The target is the salt-induced outer membrane protein from Ferrimonas.

Target sequence: MNRPLLYLPALLFSAPSLALVPPNYSDPPTDLDAEVELGMQYNSGNTNSANFNTRGKLVYDTENARQEAVARAYFAADDEKTTAEQYQLQYQSDYKLEGTQYLYGRGDMLWDRFGSYLKQFTYSFGYGYTPLDAKRTKVTLEVGAGYRYNEANLSNSDDMSDPTNDEGIVRLASKLEHRLQEYTTFNADASVETGNRNTIANLNLAYRNQFWADLALKVGFDIKYTDKVPVGTENHDVVSTVNLIYSFR

Starting binder sequence: EEERARLILEAYKENQEAEQAAMKKASEAAEENGASPRERRRALRRVQFFGHIILLIPLIIINNLV

Co-folded model of the target and the binder:
């Protein structure tokens, strides 16, 4: 399955007629699908501020298995002072069973310089299936168990105790993908990971608009709730973005 | 199709300009009220959030009517 996927982006940039052609939603040419997204915003005035985010996704989907890797980075600064810095790596391997059923293994590693937790590493395995797989709509559900490691951000506390902890967790997740029109897609992903010490819930909403061959504009909203957080930190974290997505075929 | 792409890019550009103006206004108001740096950042995030919601309106219109 060694395909020269990188040549396709170069050809598309050199062919102006491709920039004017509507996107093609036909089957991908290979089992491998890759995309990169970028977004930035800045404000100038009495105080200058900027933020930048990027995300890369690779999916290798074959008859027997599906591999998904995601890497994300988010930066923000205010008058040349960093105010947000996050990195996240996610990997999930699905082993396909009969019908739409599968077993999965998942790792999720988050580094957050300014958050309630500086590190959150979660590993889980479980079962998933697709109760709705229609022409325009796909809904997938997952249930599993795993393990979470945290390093709390105690920078606002006099507490000298060990900031690290771990716990067993149960994970529930759902994913909705709905094709609204030929060139537009809505995604909603939700998860809850709960254990004896803490509960973490995530909701990710995306409205994706493909407007050129391999280019799309995405409006995204990421909502995270953490039940128990260190003193002086917030339970909710809401991020909204408008990103440009490039898809490698 | 070319018309749709042009309208989407124009809506994005107009939204970015409006958001930048709204963020500048909110930053000046927060400074006038003596807001802490944390309070000012929170106010700016709220402006960005609602600006992104407002962008959905023209995108939905373009995708359903054009």
């Amino acid at each position: 399955m060694n395909r020269p996927l990188l040549y396709l982006p170069a050809l598309l940039f050199s062919a102006p007629s491709l920039a004017l052609v509507p996107p093609n939603y036909s089957d991908p040419p290979t089992d491998l699908d890759a995309e990169v997204e970028l977004g930035m915003q800045y404000n100038s005035g009495n105080t200058n501020s900027a933020n930048f985010n990027t995300r890369g996704k690779l999916v290798y989907d074959t008859e027997n298995a599906r591999q998904e890797a995601v890497a994300r980075a988010y930066f923000a600064a205010d008058d040349e002072k960093t105010t947000a810095e996050q990195y996240q790596l996610q990997y999930q391997s699905d082993y396909k069973l009969e019908g739409t059923q599968y077993l999965y293994g998942r790792g999720d590693m988050l580094w957050d310089r300014f958050g309630s937790y500086l590190k959150q590493f979660t590993y889980s395995f479980g079962y998933g299936y697709t109760p709705l797989d229609a022409k325009r709509t796909k809904v997938t559900l997952e249930v599993g168990a795993g393990y979470r490691y945290n390093e709390a951000n105690l920078s606002n506390s006099d507490d000298m105790s060990d900031p690290t902890n771990d716990e067993g967790i149960v994970r529930l997740a759902s994913k909705l993908e709905h094709r609204l029109q030929e060139y537009t897609t809505f995604n909603a992903d939700a998860s809850v990971e709960t254990g004896n010490r803490n509960t973490i819930a995530n909701l990710n909403l995306a409205y994706r608009n493909q407007f050129w061959a391999d280019l799309a504009l995405k409006v995204g909203f990421d909502i995270k709730y953490t039940d128990k957080v260190p003193v002086g930190t917030e339970n909710h974290d809401v991020v909204s973005t408008v990103n440009l997505i490039y898809s490698f075929r | 199709e070319e018309e749709r792409a042009r309208l989407i890019l124009e809506a994005y550009k107009e939204n970015q300009e409006a958001e930048q103006a709204a963020m500048k206004k909110a930053s000046e108001a927060a400074e006038e009220n003596g807001a802490s740096p944390r309070e000012r950042r929170r106010a700016l995030r709220r402006v960005q959030f609602f600006g992104h919601i407002i962008l959905l309106i023209p995108l939905i219109i373009i995708n359903n009517l054009v």

All structures and outcomes described here are computed predictions, and none comes from an experiment.

How does a variant of the starting binder fare with p.Leu9Ile, p.Lys24Arg, p.Leu59Val and p.Asn64Asp? It scores far below the starting design, which remains the incumbent. Originally, in the binder's first helix, Leu9 rests against target Phe211 and Trp212, and Lys24 has a backbone hydrogen bond with target Asn43. In the second helix, Leu59 lies on target Tyr207 and Leu217, and Asn64 hydrogen-bonds to target Gln181. The variant cannot be placed reliably, so its contacts are unknown and no single edit can be blamed.

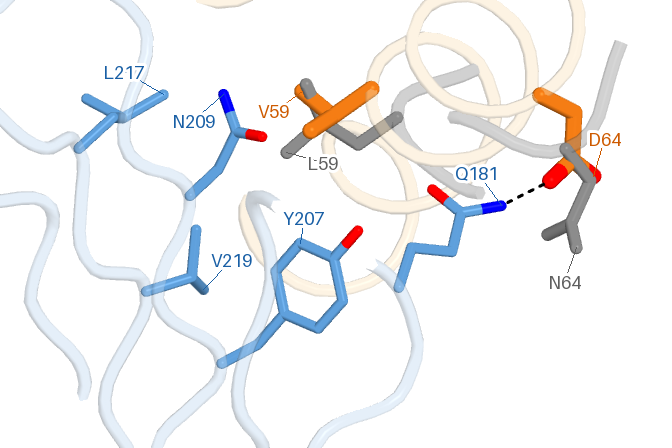
Close-up of p.Leu59Val and p.Asn64Asp near target Gln181, Tyr207 and Leu217, with old side chains gray, new ones orange and target residues blue. These views use one predicted model apiece and draw its polar contacts as dashes; the text follows the consensus of the predictions, so the two can differ.

What happens with p.Glu19Asp, p.Phe49Glu, p.Leu56His and p.Asn64Thr? The modelled interaction gets much weaker, and no dependable pose emerges. In the incumbent, Phe49 covers target Phe221 and Val238, while Leu56 meets target Tyr207 and Val219. Putting charged or polar groups on these hydrophobic strand residues is a plausible cost, though the edits also alter the binder's hydrogen-bond partners for target Gln41 and Gln181.

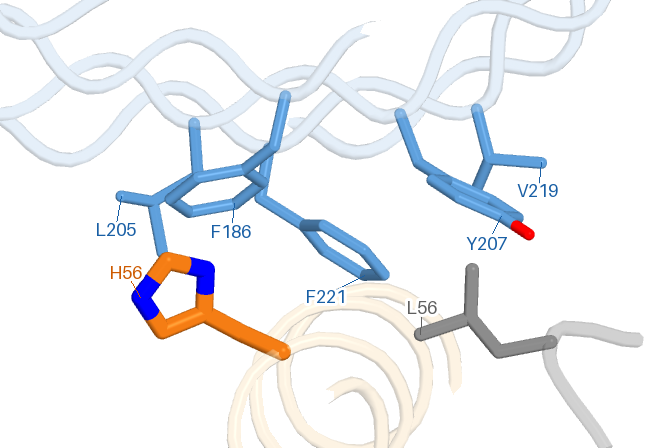
The p.Leu56His edit laid onto the earlier pose, near target Tyr207, Val219 and Phe221.

Where does the combination of p.Tyr12Glu, p.Lys24Gln, p.Leu56Ala and p.Leu59Phe stand? It is far inferior by the score, and its position on the target is uncertain. The incumbent's Tyr12 sits on target Leu217 and Val242, part of the same nonpolar surface that its Leu56 and Leu59 cover. Adding a charge, shrinking one leucine and enlarging the other could each spoil that fit, but the effects cannot be separated.

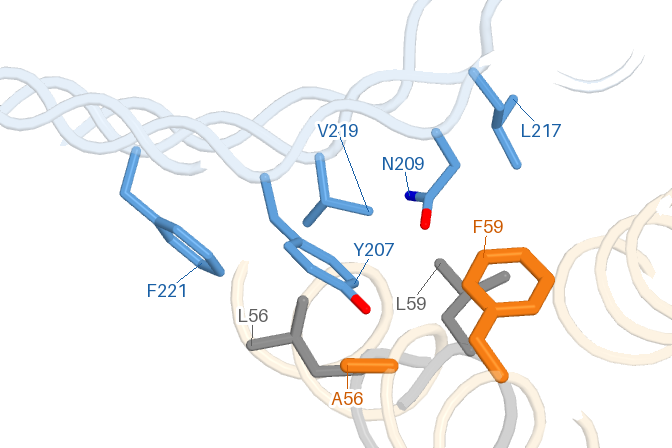
The p.Leu59Phe and p.Leu56Ala edits laid onto the earlier pose, near target Tyr207, Leu217 and Val219.

What do p.Glu1Phe and p.Leu59Asn do together? The pair is predicted to be strongly deleterious, again without a trustworthy pose. Binder Glu1, at the chain's tip, has no lasting contact with the target. Suspicion therefore falls on position 59, where a polar amide would replace leucine against target Tyr207 and Leu217, although this remains an inference.

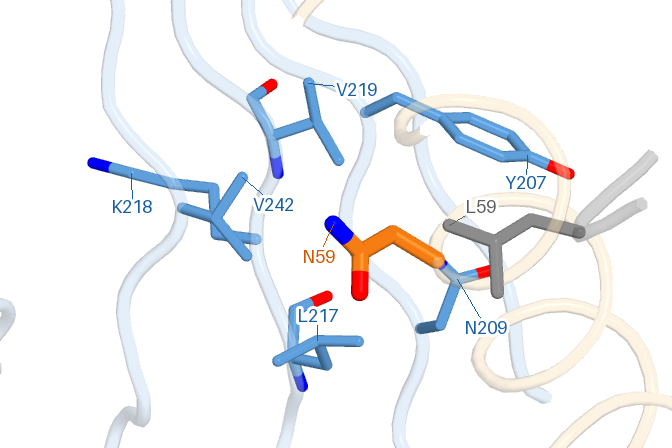
The p.Leu59Asn edit laid onto the earlier pose, near target Tyr207, Asn209 and Leu217.

How does a variant with p.Tyr12Leu, p.Glu19Asp, p.Arg40Ile and p.Arg42Phe compare? It underperforms badly in silico and finds no convincing placement. The incumbent's Arg40 and Arg42 form salt bridges with target Asp78 and Glu234, which neither hydrophobic replacement can make. The binder also gives up its ring over target Leu217 and Val242 and shortens the side chain that reaches target Gln41. Any of these changes may contribute.

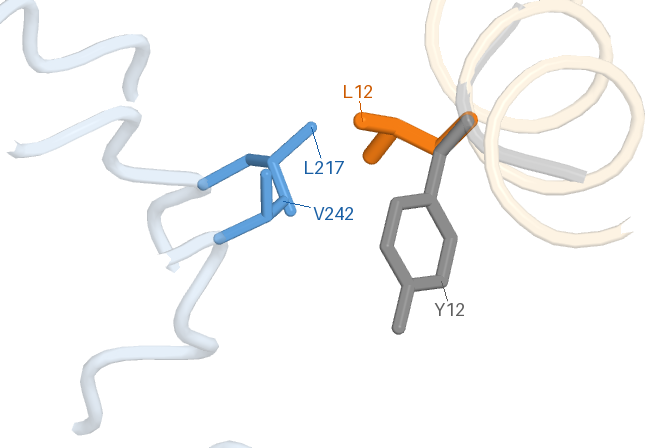
The p.Tyr12Leu edit laid onto the earlier pose, near target Leu217 and Val242.

What is the effect of p.Gln48Ser, in the binder's second helix? The variant scores below the incumbent. Gln48 only grazes target Gln41, Asn51 and Ser240, and the shorter serine no longer reaches Asn51. Elsewhere, binder Gln20 gains a hydrogen bond to the backbone of target Tyr42. Reach may matter here, but such light contacts explain little.

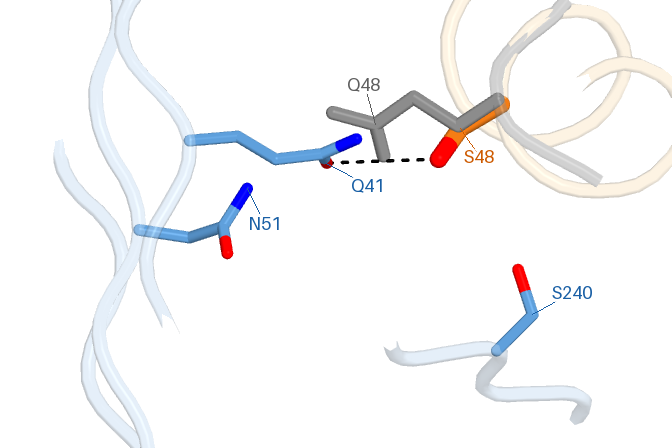
The p.Gln48Ser edit beside target Gln41, Asn51 and Ser240.

And p.Arg41Leu, earlier in that helix? This variant outperforms the starting design in silico and becomes the incumbent. Both side chains lie against target Thr83, and the arginine has no salt bridge to lose, so leucine plausibly supplies the useful nonpolar contact without an unneeded charge. Binder Gln20 gains the bond to target Tyr42 here too. Binder Lys24 trades its backbone bond with target Asn43 for packing, and binder Arg40 shifts its packing from target Thr47 to Asp78.

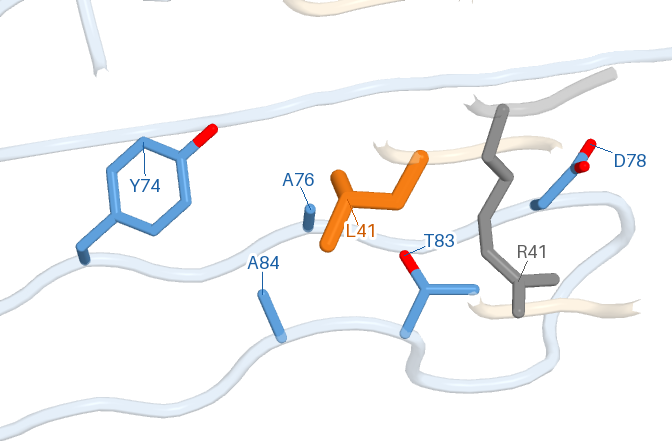
The p.Arg41Leu edit with target Tyr74, Ala76, Asp78, Thr83 and Ala84.

What follows from adding p.Gln20Ser and p.Arg40Lys? The modelled interaction gets stronger, and both edits are carried forward. Ser20 keeps the hydrogen bond to the backbone of target Tyr42 while giving up glutamine's packing on target Gln41 and Tyr42. Lys40 preserves both the packing and the salt bridge with target Asp78, and binder Arg42 regains its bridge to target Glu234. Smaller side chains may make the same polar links more easily, but neither edit can be credited alone.

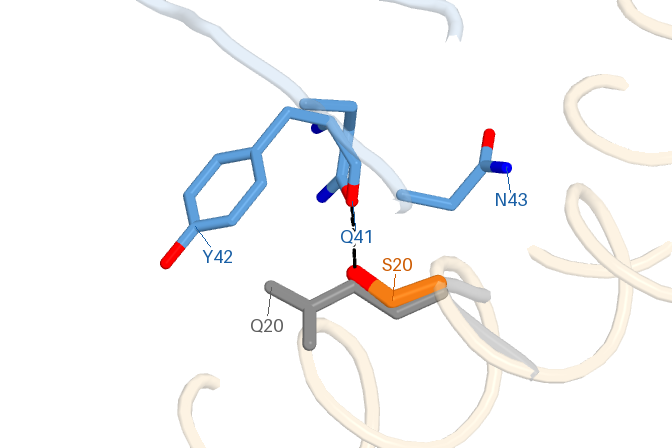
The p.Gln20Ser edit beside target Gln41, Tyr42 and Asn43.

Does p.Lys24Arg alone change anything? It is predicted to be neutral, and the incumbent stays. Lysine leans on target Asn43, whereas arginine only brushes Asn43 and Ser44. Binder Glu2 picks up a contact with target Ala19, and binder Glu31 is no longer close to the like-charged target Asp79. Either long, basic side chain seems acceptable at position 24.

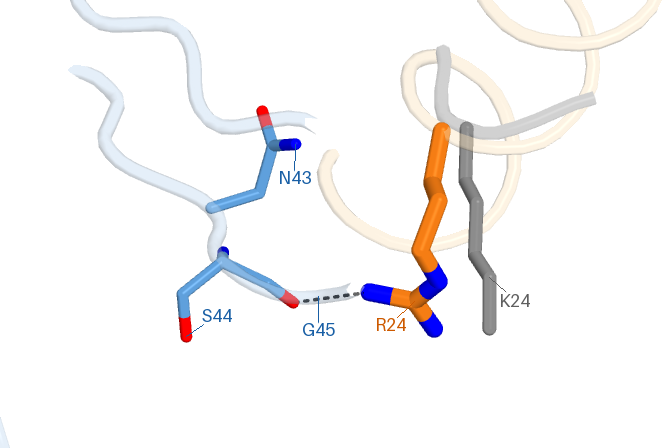
The p.Lys24Arg edit beside target Asn43, Ser44 and Gly45.

What about p.Tyr12Phe with p.Arg45Gln? The variant scores about level with the incumbent and is not adopted. Phe12 retains the contacts with target Leu217 and Val242, suggesting that the hydroxyl is dispensable. Binder Arg45 lies across target Tyr74 and Val239 and pairs with target Asp237, and glutamine exchanges all this for a hydrogen bond to Tyr74. Binder Lys40 and Gln48 gain hydrogen bonds to target Thr47 and Asn51, while binder Lys24 leaves target Asn43.

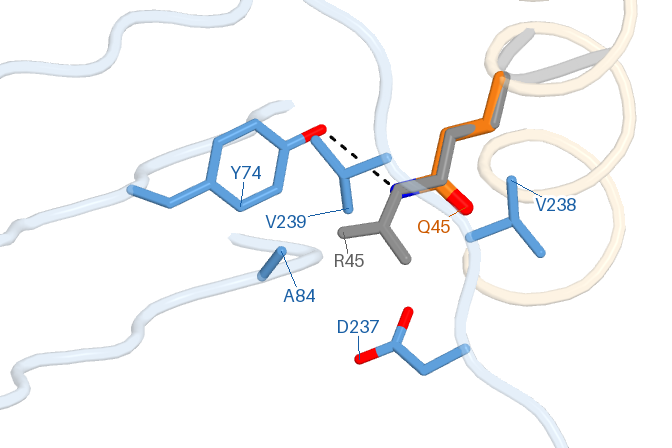
The p.Arg45Gln edit among target Tyr74, Asp237 and Val239.

How does the charge reversal p.Arg4Glu fare, near the start of the binder's first helix? It is inferior by the score. Arginine rests on target Tyr183 and donates a hydrogen bond to the backbone of target Gln210. Glutamate still touches Tyr183 and hydrogen-bonds to it, but cannot donate to a backbone carbonyl. Binder Asn63 swaps its bonds to target Tyr207 and Asn209 for one to Thr184, and the binder's salt bridge with target Glu234 disappears. Arg4 may therefore help seat the whole binder.

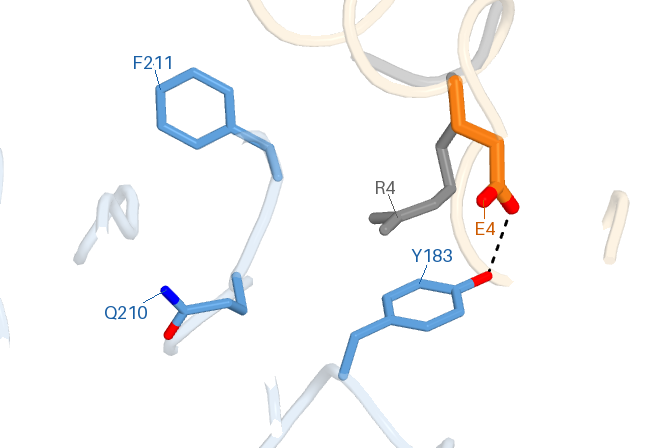
The p.Arg4Glu edit beside target Tyr183, Gln210 and Phe211.

What does p.Arg45Gln do by itself? The modelled interaction is essentially unchanged, so the incumbent keeps Arg45. A hydrogen bond to target Tyr74 again replaces the packing and the salt bridge with target Asp237. That bridge appears expendable, perhaps because water competes for both charges. Comparison with the earlier pair also suggests that p.Tyr12Phe has little effect.

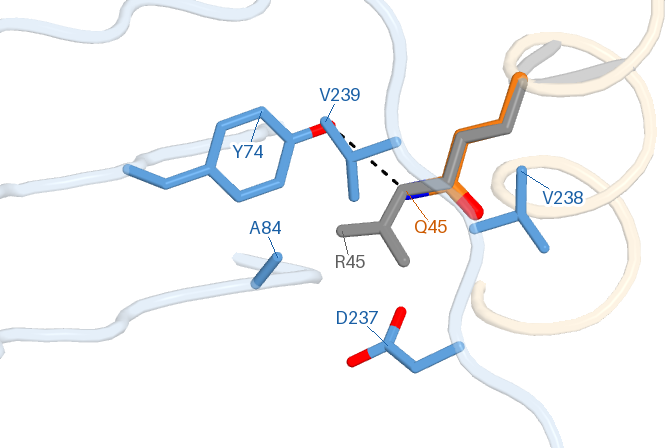
The p.Arg45Gln edit with target Tyr74, Ala84, Asp237 and Val239.

What if p.Arg4Glu is combined with p.Phe49Leu? The variant scores far below the incumbent. Glu4 now loses target Tyr183 and Gln210 and merely skims Asn209. Leu49 keeps the contact with target Phe221 and a backbone hydrogen bond with target Ser240, but loses Val238. Because the drop exceeds that of p.Arg4Glu alone, the leucine seems to add a cost, probably because it covers less surface than the ring.

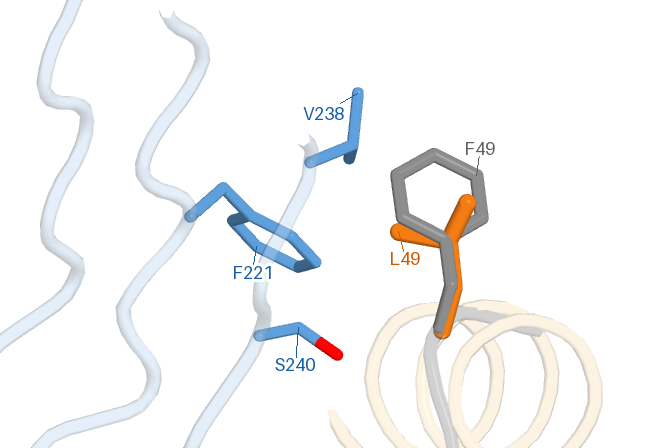
The p.Phe49Leu edit beside target Phe221, Val238 and Ser240.

How does the binder respond to p.Gln48Tyr? The edit is predicted to be strongly deleterious. Tyrosine makes more contact than glutamine, pressing on target Gln41 and hydrogen-bonding to target Asn51. However, binder Ser20, Met23 and Lys24 lose contacts with target Tyr42, Gln41 and Asn43, respectively. The bulky ring may be nudging the first helix off that strand, so that a local gain costs more nearby.

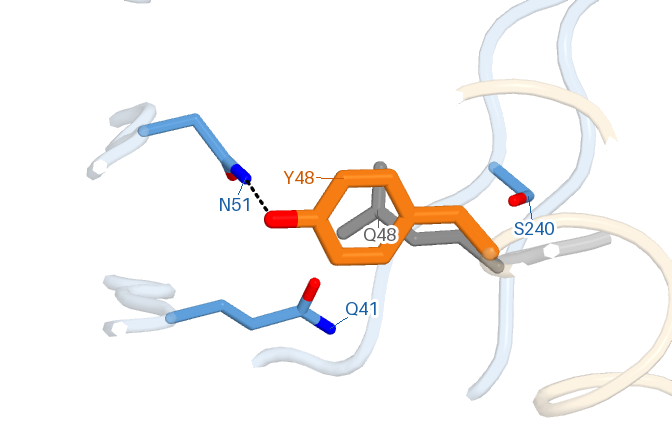
The p.Gln48Tyr edit beside target Gln41, Asn51 and Ser240.

And p.Gln48Asp at the same position? It underperforms in silico by a wide margin. Aspartate skims the same target residues as glutamine, Gln41, Asn51 and Ser240, so the contacts do not explain the loss. An unpaired charge at the interface may be costly. Taken with serine and tyrosine, the result suggests that this site prefers a neutral, flexible side chain of glutamine's length.

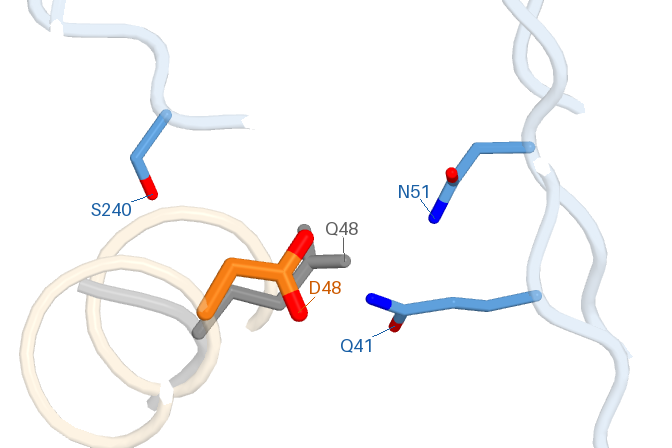
The p.Gln48Asp edit beside target Gln41, Asn51 and Ser240.

What comes of p.Ser27Ala and p.Glu31Asp, late in the binder's first helix? By the score, the variant is on a par with the incumbent, which stays. Ala27 cannot make serine's hydrogen bond to target Thr47, but Asp31 supplies one instead. That aspartate sits near two like charges, target Asp78 and Asp79, where glutamate approaches only Asp79. The handover of the hydrogen bond may explain the small net effect.

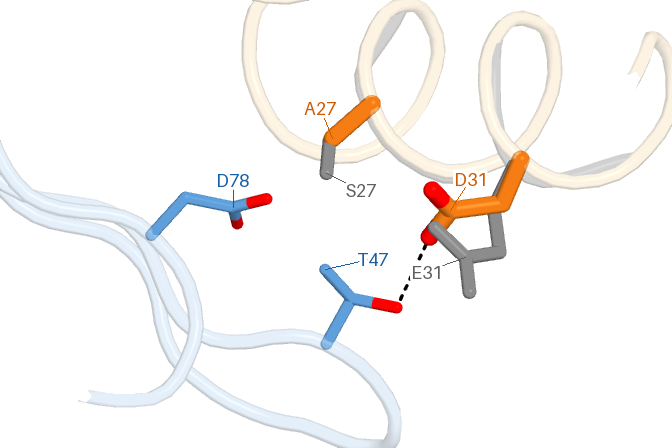
The p.Glu31Asp and p.Ser27Ala edits near target Thr47 and Asp78.

How does a variant carrying p.Leu9Met, p.Glu19Val, p.Lys24Arg and p.Pro58Arg perform? It is superior by the score and becomes the incumbent. Met9 and Arg24 keep their predecessors' contacts with target Phe211 and Asn43. Val19 still touches target Gln41 but cannot hydrogen-bond to it. Binder His52 gains a bond to that residue, and binder Gln48 now packs against it and bonds to target Asn51. Some contacts with target Val219, Glu234 and Ser240 are lost. Binder position 58 has no stable target contact before or after, though removing a proline may steady the second helix. The gain belongs to the set, and p.Lys24Arg was neutral alone.

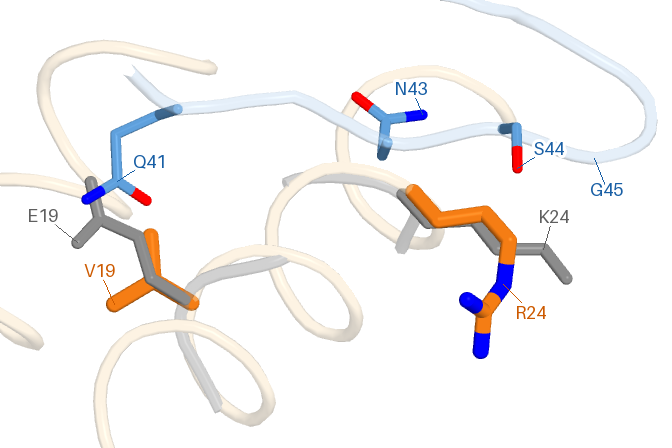
The p.Lys24Arg and p.Glu19Val edits near target Gln41, Asn43, Ser44 and Gly45.

What is the outcome of p.Arg24His with p.Lys40Tyr? The modelled interaction gets weaker, and the incumbent stands. His24 contacts target Gly45 instead of Asn43, while Tyr40 touches target Asp78 but cannot form a salt bridge. Binder Leu41 leaves target Thr83, and the hydrogen bond to target Thr47 passes from binder Ser27 to Glu31. Losing the charge pair is a reasonable explanation, although neither edit is isolated.

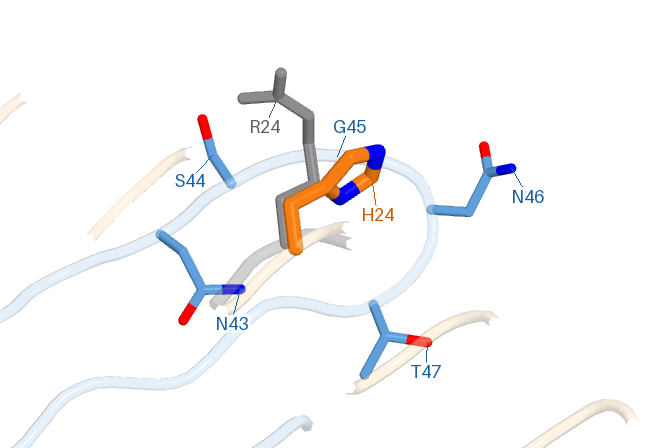
The p.Arg24His edit beside target residues Asn43 through Thr47.

The best design overall thus carries p.Leu9Met, p.Glu19Val, p.Gln20Ser, p.Lys24Arg, p.Arg40Lys, p.Arg41Leu and p.Pro58Arg. It scores far above the starting design, and its interface is predicted with confidence.

Final binder sequence: EEERARLIMEAYKENQEAVSAAMRKASEAAEENGASPREKLRALRRVQFFGHIILLIRLIIINNLV

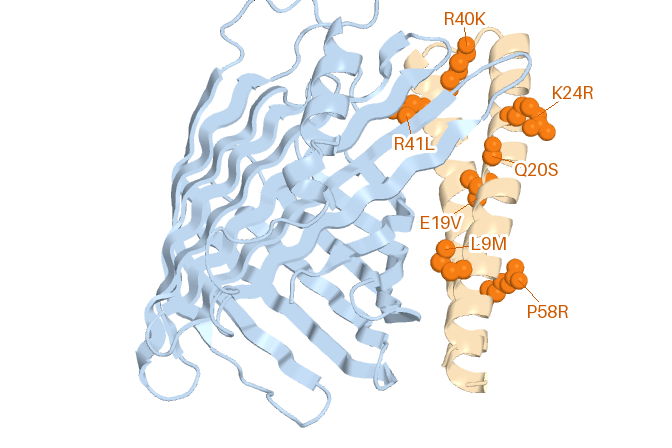
The whole final complex, with the target pale blue, the binder pale orange and side chains that differ from the start as orange spheres.

The predictions favor a binder that covers the target's hydrophobic strand surface at Tyr207, Phe211, Leu217, Val219, Phe221, Val238 and Val242. That means nonpolar side chains at binder positions 5, 8, 9, 53, 55, 56, 59 and 60, phenylalanine at 49, and tyrosine or phenylalanine at 12. Support for several of these comes only from modelled contacts or combined edits.

Around that core, the predictions favor Arg4 against target Tyr183 and Gln210, Leu41 on target Thr83, and a positive residue at binder position 40 facing target Asp78. The target strand from Met40 to Asn43 is met by hydrogen bonds from binder Gln16, Ser20 and His52, with Val19, Met23 and a long basic residue at 24 packed alongside. Binder Asn63 and Asn64 add polar links to target Tyr207, Asn209 and Gln181. Binder position 48 does best as glutamine, while 45 accepts arginine or glutamine.

The predictions disfavor glutamate at binder position 4 and a short, bulky or acidic replacement at 48. Less certainly, they also argue against polar or smaller side chains over the hydrophobic core and against losing the charge that pairs with target Asp78.